Student: The target is a response regulator, with this sequence: MEEAKDIKILVVEDESIIALNIKKKLKSFGYTVPALATTGEEAIKMAEITFPDLILMDVRLKGDMDGIQTAEEIRKHFDIPIIFLTAYSDDKVLERAKKTEPYGYIVKPFKANDLKSNIEIALYRFGMNKPVSDE

The starting minibinder is: SYFDKMSPAQKEVHRKLNRATRRYRRAVRRARRQGPGAARFEIIKLRLEIRRLREILRILAAQ

Co-folded model of the target and the binder:
């Protein structure tokens, strides 16, 4: 409980309704969402300001950078695990994302349990304590 | 430019956060290999340090 609330997850998604839905799910799992970002530039700024434990990153973003380029830039400065959110219609972009060897991929639309499981696995692989789980 | 430059104070806090995070991860992995008591004090101390450093970042960003 306390450890899970201490884990901060940055959400990078350009669709506001989707971002808020993800935030609600993350909060129900016991995580803190310190910021929502809608562009790659905003994501980098929010990562600098909040120093999150994990980033959920939509592969497609509005603006000059996609999620993959954004992830590459963040990794130059931060040692933070990134899980990509993607759609099946993005096959070429998905192949680029796979080459970055991220801590996970989640295809949209996704179920809450799939999101929860992917985050737990990514945190474990990265070297984080598992949050104290509810039964 | 795509990115704002951090102030010297922000850069220093980030350097400390990156270092504390790496030490925390190593301590967690040690505990997994050697048993739950291994590195317990270091894990707690480092997580508290990360929490304090994040608070400093939040304060600096508000200025």
């Amino acid at each position: 409980m306390e450890e899970a609330k201490d884990i901060k997850i940055l959400v990078v998604e350009d669709e506001s309704i989707i971002a808020l839905n993800i935030k609600k799910k993350l909060k129900s799992f016991g995580y803190t969402v310190p910021a929502l970002a809608t562009t790659g530039e905003e994501a980098i700024k929010m990562a600098e300001i909040t120093f999150p434990d994990l980033i959920l990153m939509d592969v497609r973003l509005k603006g000059d950078m996609d999620g993959i380029q954004t992830a590459e830039e963040i990794r130059k400065h931060f040692d933070i695990p990134i899980i990509f959110l993607t759609a099946y219609s993005d096959d070429k972009v998905l192949e680029r994302a796979k080459k970055t060897e991220p801590y996970g991929y989640i295809v949209k639309p996704f179920k809450a349990n799939d999101l929860k499981s992917n985050i737990e696995i990514a945190l474990y692989r990265f070297g984080m304590n598992k949050p104290v789980s509810d039964e | 430019s795509y990115f704002d430059k951090m102030s010297p104070a922000q850069k220093e806090v980030h350097r400390k956060l990156n270092r504390a995070t790496r030490r925390y991860r190593r301590a967690v992995r040690r505990a997994r290999r050697q048993g739950p008591g291994a590195a317990r004090f270091e894990i707690i101390k480092l997580r508290l340090e990360i929490r304090r450093l994040r608070e400093i970042l939040r304060i600096l960003a508000a200025q």

All structures and binding effects here come from computation, not measurement. What does L57K do in the binder's second helix?

Tutor: It underperforms the starting design in silico and is dropped. Leu57 rests against the target's Ile49. With lysine, the complex cannot be modelled reliably, so lost hydrophobic contact is only a possible cause.

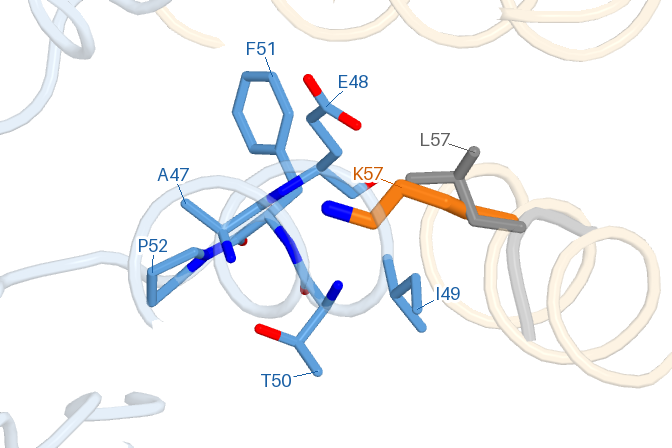
L57K laid onto the earlier pose, with the old side chain gray, the new one orange, and target residues including Glu48, Ile49 and Phe51 blue. Only one of the repeated predictions is pictured each time, with dashes for its possible hydrogen bonds; the text counts only contacts that most of the models share.

Student: What about Y2E, in the binder's opening loop?

Tutor: It is predicted to be very damaging. Tyr2 only grazes the target's Glu41, and the variant has no dependable placement. That faint contact hardly explains the loss, though nearby target acids might repel a glutamate.

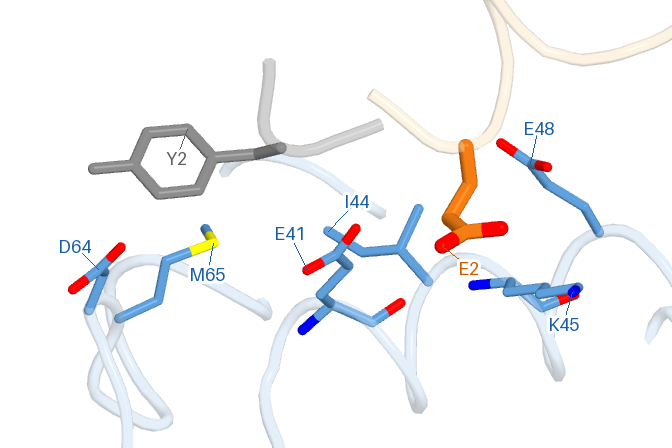
Y2E laid onto the earlier pose, with target Glu41, Ile44, Lys45 and Glu48.

Student: And R51N, in the second helix?

Tutor: This variant outperforms the start in silico and becomes the best design so far. Arg51's salt bridge to the target's Asp6 gives way to a hydrogen bond from Asn51. The shorter, neutral side chain may fit better beside the binder's Arg47, which already pairs with that aspartate.

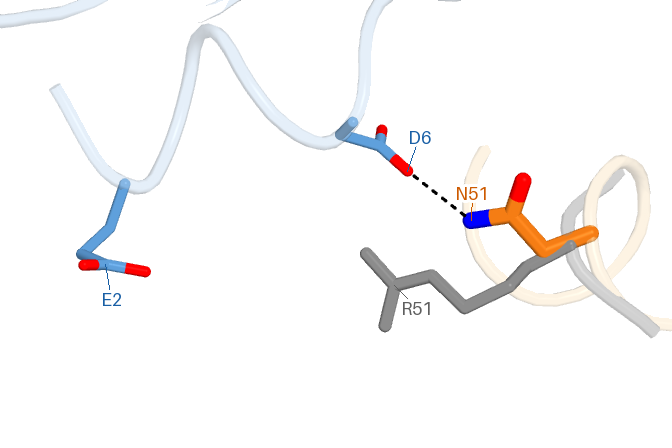
R51N with target Glu2 and Asp6.

Student: With Asn51 carried forward, how does R25Y fare in the first helix?

Tutor: It underperforms badly in silico. Arg25 hydrogen-bonds to the backbone of the target's Phe126 and lies against Phe126 and Gly127. The variant's placement is uncertain, but a rigid ring probably cannot reproduce arginine's flexible reach.

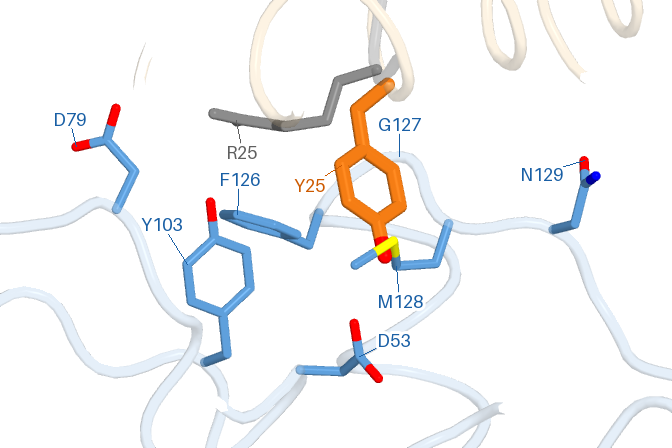
R25Y laid onto the earlier pose, with target Asp79, Phe126 and Gly127.

Student: Further along that helix, what does R32V do?

Tutor: The prediction is heavy damage. Arg32 leans on the target's Tyr124 and hydrogen-bonds to its backbone. No trustworthy complex emerges with valine, whose short side chain cannot donate that bond.

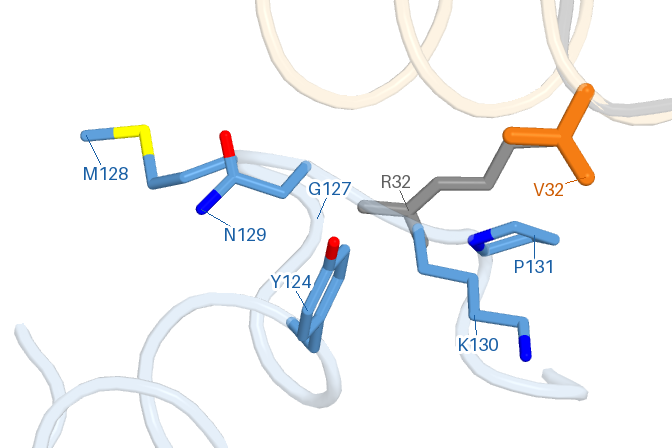
R32V with target Tyr124, Gly127 and Met128.

Student: How about L57I?

Tutor: It underperforms in silico, so leucine stays. Both side chains touch the target's Ile49, but the binder's His14 loses contact with the target's Phe51. Branching closer to the backbone may shift how the helices sit.

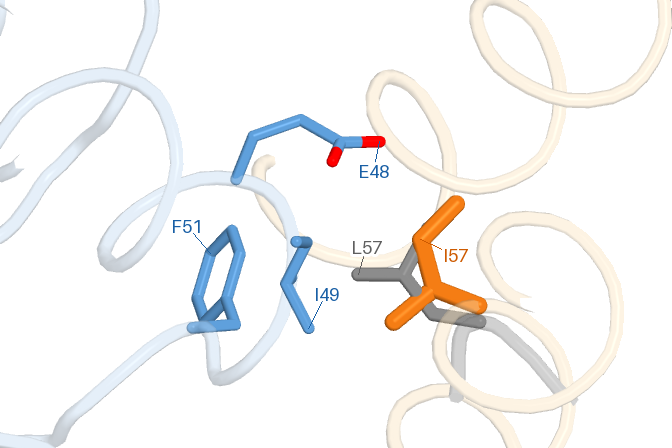
L57I with target Glu48, Ile49 and Phe51.

Student: What happens with F3H, in the opening loop?

Tutor: It is predicted to be severely damaging. Phe3 nestles among the target's Ile44, Glu73, His77 and Phe78. Histidine leaves the binding arrangement unresolved, perhaps because a smaller, more polar ring suits this partly hydrophobic patch poorly.

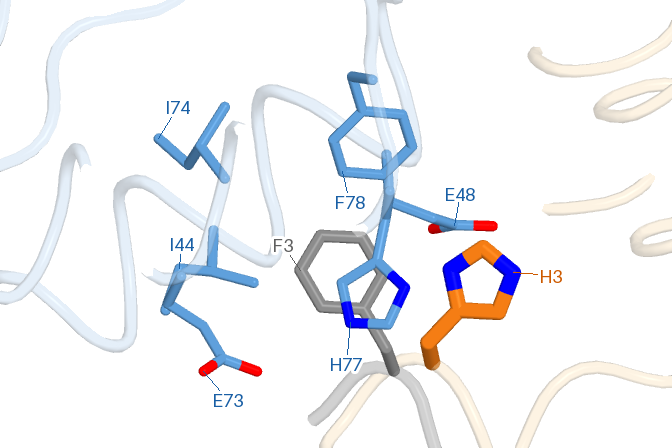
F3H with target Ile44, Glu73, His77 and Phe78.

Student: And R54N, in the second helix?

Tutor: In silico, it underperforms by a wide margin. Arg54 lies along the target's Lys8, hydrogen-bonds to the backbone of Phe51 and forms a salt bridge with Asp53. The variant cannot be placed with confidence; asparagine lacks the charge and probably the reach.

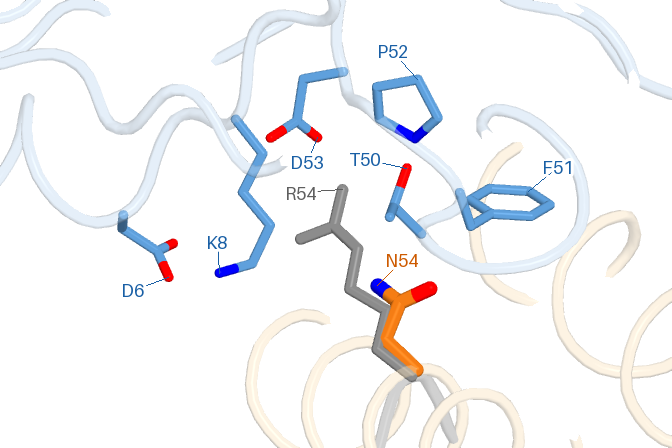
R54N laid onto the earlier pose, with target Lys8, Phe51 and Asp53.

Student: What does R22K do in the first helix?

Tutor: It is predicted to be tolerated, ranking about level, and is not kept. Arg22 just brushes the target's Asp79, and Lys22 has no steady partner. The binder's Ser1 also loses a hydrogen bond to the target's Glu73, apparently at little cost.

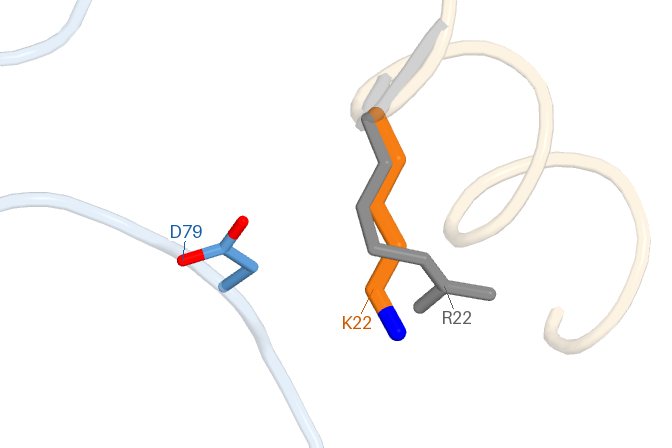
R22K with target Asp79.

Student: And L17F, in the same helix?

Tutor: That mutation is predicted to be highly damaging. Leu17 sits against the target's Phe51, whereas the variant finds no convincing fit. A second aromatic ring may be too bulky there.

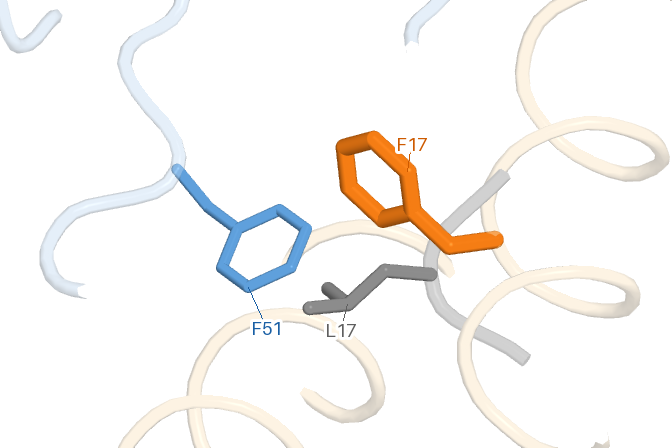
L17F with target Phe51.

Student: How does Y24K compare, also in the first helix?

Tutor: It underperforms the best design so far in silico. Tyr24 presses on the target's Met128, while lysine only skims Gly127 and Met128. The binder's Arg29 also loses its bond to the target's Phe126 backbone, and the binder's Arg47 its bonds to the target's Asp6. The ring may help seat the whole binder.

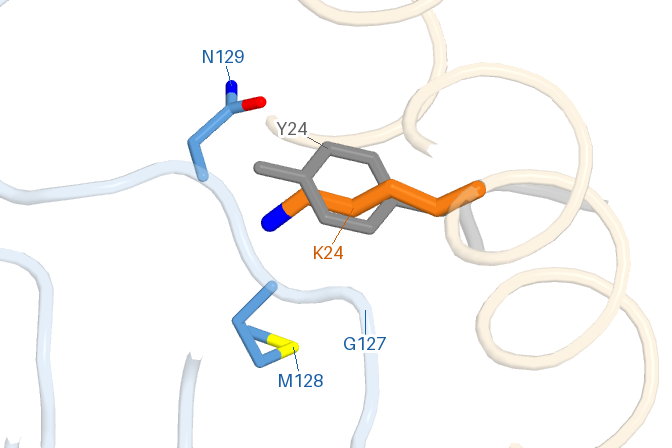
Y24K with target Gly127, Met128 and Asn129.

Student: What about L17V?

Tutor: It greatly underperforms in silico, with no reliable structure for the complex. Valine may be too short to meet the target's Phe51 as leucine does. Alongside L17F, this suggests that size and shape matter as well as hydrophobicity.

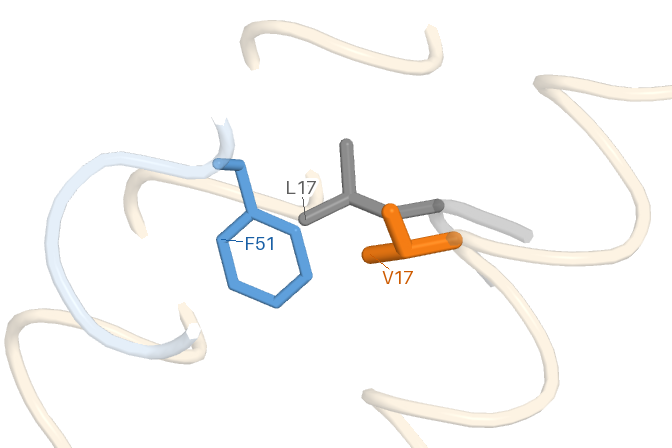
L17V with target Phe51.

Student: What does Q10R do, early in the first helix?

Tutor: It is predicted to be advantageous and joins Asn51 in the best design so far. Gln10 scarcely reaches the target's Glu48, but Arg10 lies against it and forms a salt bridge, so added length and positive charge plausibly help. The binder's Tyr2 and His14 also gain hydrogen bonds to that glutamate. Meanwhile, its Ser1 loses the bond to target Glu73, and its Leu57 loosens from target Ile49.

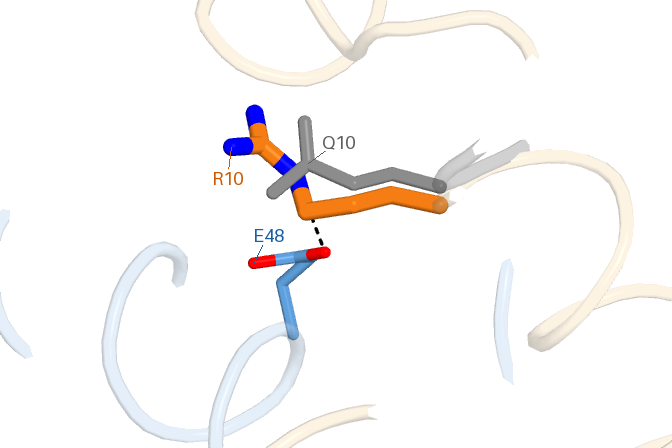
Q10R with target Glu48.

Student: How does L57K fare in this background?

Tutor: This time it outperforms the best design so far in silico and is kept. Leu57 has only glancing contacts here. Lys57 lies across the target's Glu48, Ile49 and Phe51, forming a salt bridge with Glu48 and a hydrogen bond to its backbone. The binder's His14 trades target Glu48 for the backbone of target His77, and the binder's Val28 gains contact with target Asn129.

The same mutation underperforms in the starting design, so context matters. Arg10 may prepare this arrangement, but Asn51 is also new, and no variant separates their roles in the reversal.

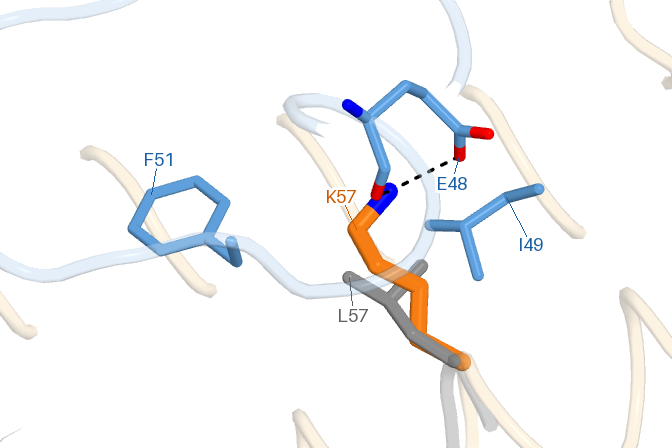
L57K with target Glu48, Ile49 and Phe51.

Student: With Arg10 and Lys57 in place, what does the reversion N51R do?

Tutor: It is predicted to be strongly damaging. Asn51 hydrogen-bonds to the target's Asp6, while restoring arginine leaves the binder's position in doubt. Both comparisons favor asparagine, so an opposite charge is not automatically an acid's best partner.

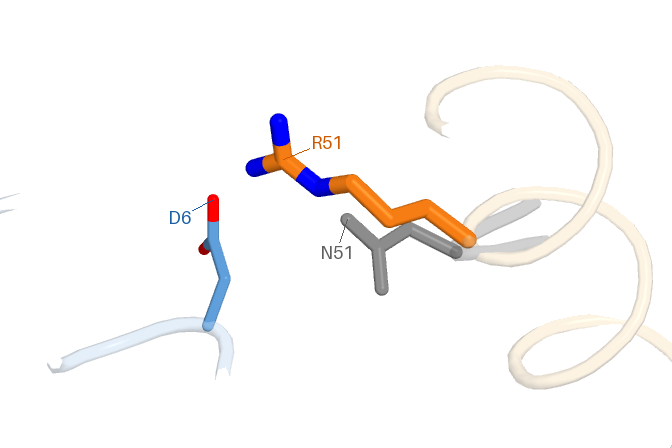
N51R with target Asp6.

Student: And R54A?

Tutor: It underperforms sharply in silico, without a credible bound arrangement. Alanine's methyl group cannot replace Arg54's contacts with the target's Lys8, Phe51 and Asp53. As with asparagine, lost length and charge are the likely cause.

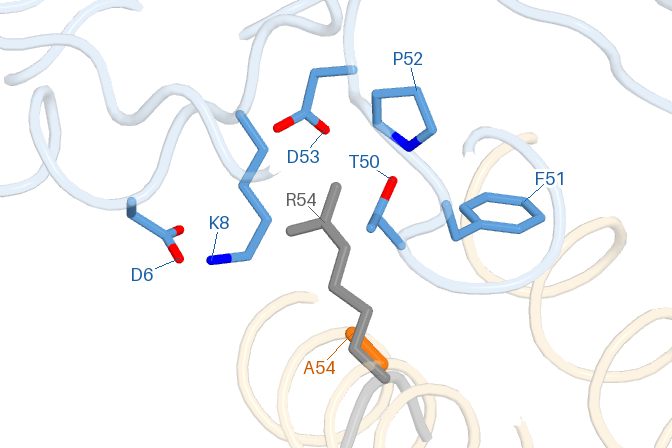
R54A laid onto the earlier pose, with target Lys8, Phe51 and Asp53.

Student: What happens with L17M?

Tutor: This is predicted to be damaging. Methionine keeps leucine's contact with the target's Phe51, and the binder's Asn18 gains a bond to the target's Asp79 backbone. However, the binder's Lys57 no longer rests against target Glu48 and Ile49. Leucine's shape may position the neighboring contacts better.

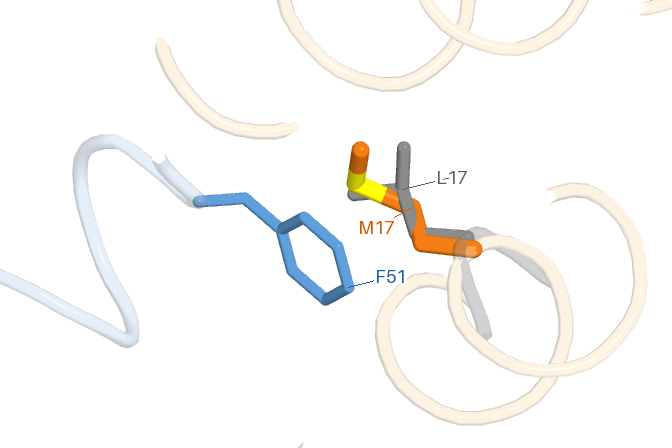
L17M with target Phe51.

Student: How about R32Y?

Tutor: The variant underperforms severely in silico. Arg32 here hydrogen-bonds to the backbones of the target's Tyr124 and Met128, whereas tyrosine merely grazes its Arg125. The binder's Thr21 and Tyr24 also let go of target Phe126, Met128 and Asn129. New bonds from the binder's Asn18, Arg22 and Arg25 to target Asp79 apparently do not compensate.

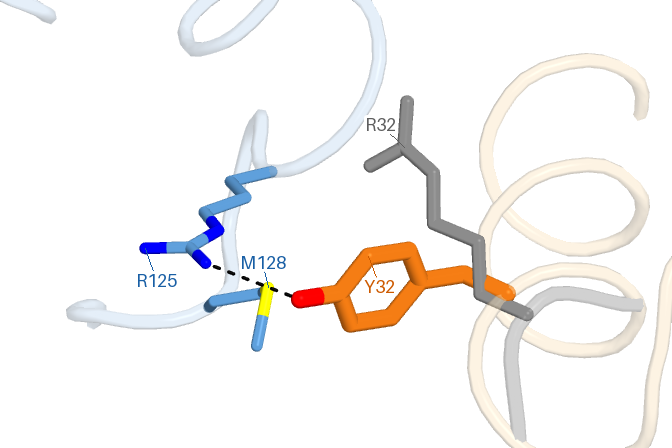
R32Y with the old binder laid onto the new pose, beside target Arg125 and Met128.

Student: And Y2M?

Tutor: It is predicted to be very damaging. Like Tyr2, methionine touches the target's Ile44, Lys45 and Glu48, but it lacks the hydrogen bond to Glu48. The binder's Asn18 gains a bond to the target's Asp79 backbone, while the binder's Thr21, Val28 and Arg32 lose contacts with target Phe126, Asn129 and Met128, respectively. Tyrosine may therefore steady even distant parts of the interface.

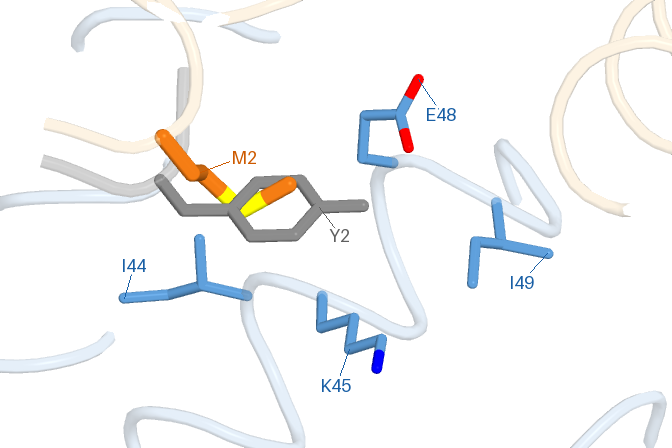
Y2M with target Ile44, Lys45 and Glu48.

Student: Which variant ranks best overall?

Tutor: The one carrying Q10R, R51N and L57K, which far outperforms the start in silico and has a confidently predicted interface: SYFDKMSPARKEVHRKLNRATRRYRRAVRRARRQGPGAARFEIIKLRLEINRLREIKRILAAQ

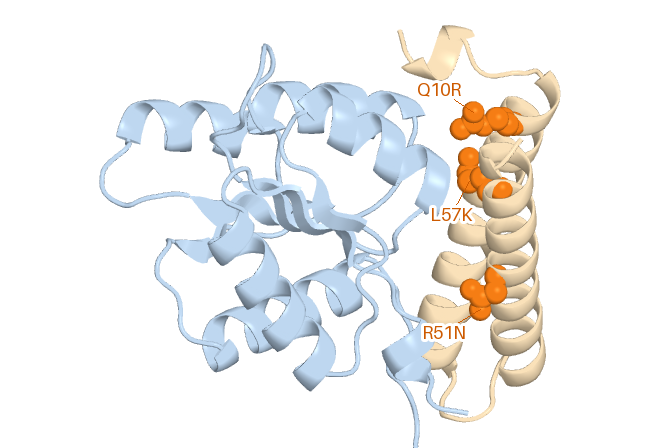
The final complex, with the target pale blue, the binder pale orange, and the Q10R, R51N and L57K side chains as orange spheres.

Student: So what does this target want from a binder?

Tutor: Around the target's Glu48, the predictions favor a hydrogen-bonding tyrosine at binder position 2 and long, positive side chains at 10 and 57, though Lys57 helps only in the background containing Arg10 and Asn51. Hydrophobic contacts call for particular shapes: binder Phe3 against target Ile44 and Phe78, Leu17 against target Phe51, and Tyr24 against target Met128.

They also favor arginine at binder positions 25 and 32, reaching the target's backbone from Tyr124 to Met128, and at 54, pairing with target Asp53. Position 51 does better with neutral asparagine facing target Asp6.

The predictions argue against replacing those arginines with short or aromatic side chains, reshaping Leu17, or swapping out Tyr2, Phe3 or Tyr24. Only peripheral position 22 takes a substitution, lysine, with little predicted effect.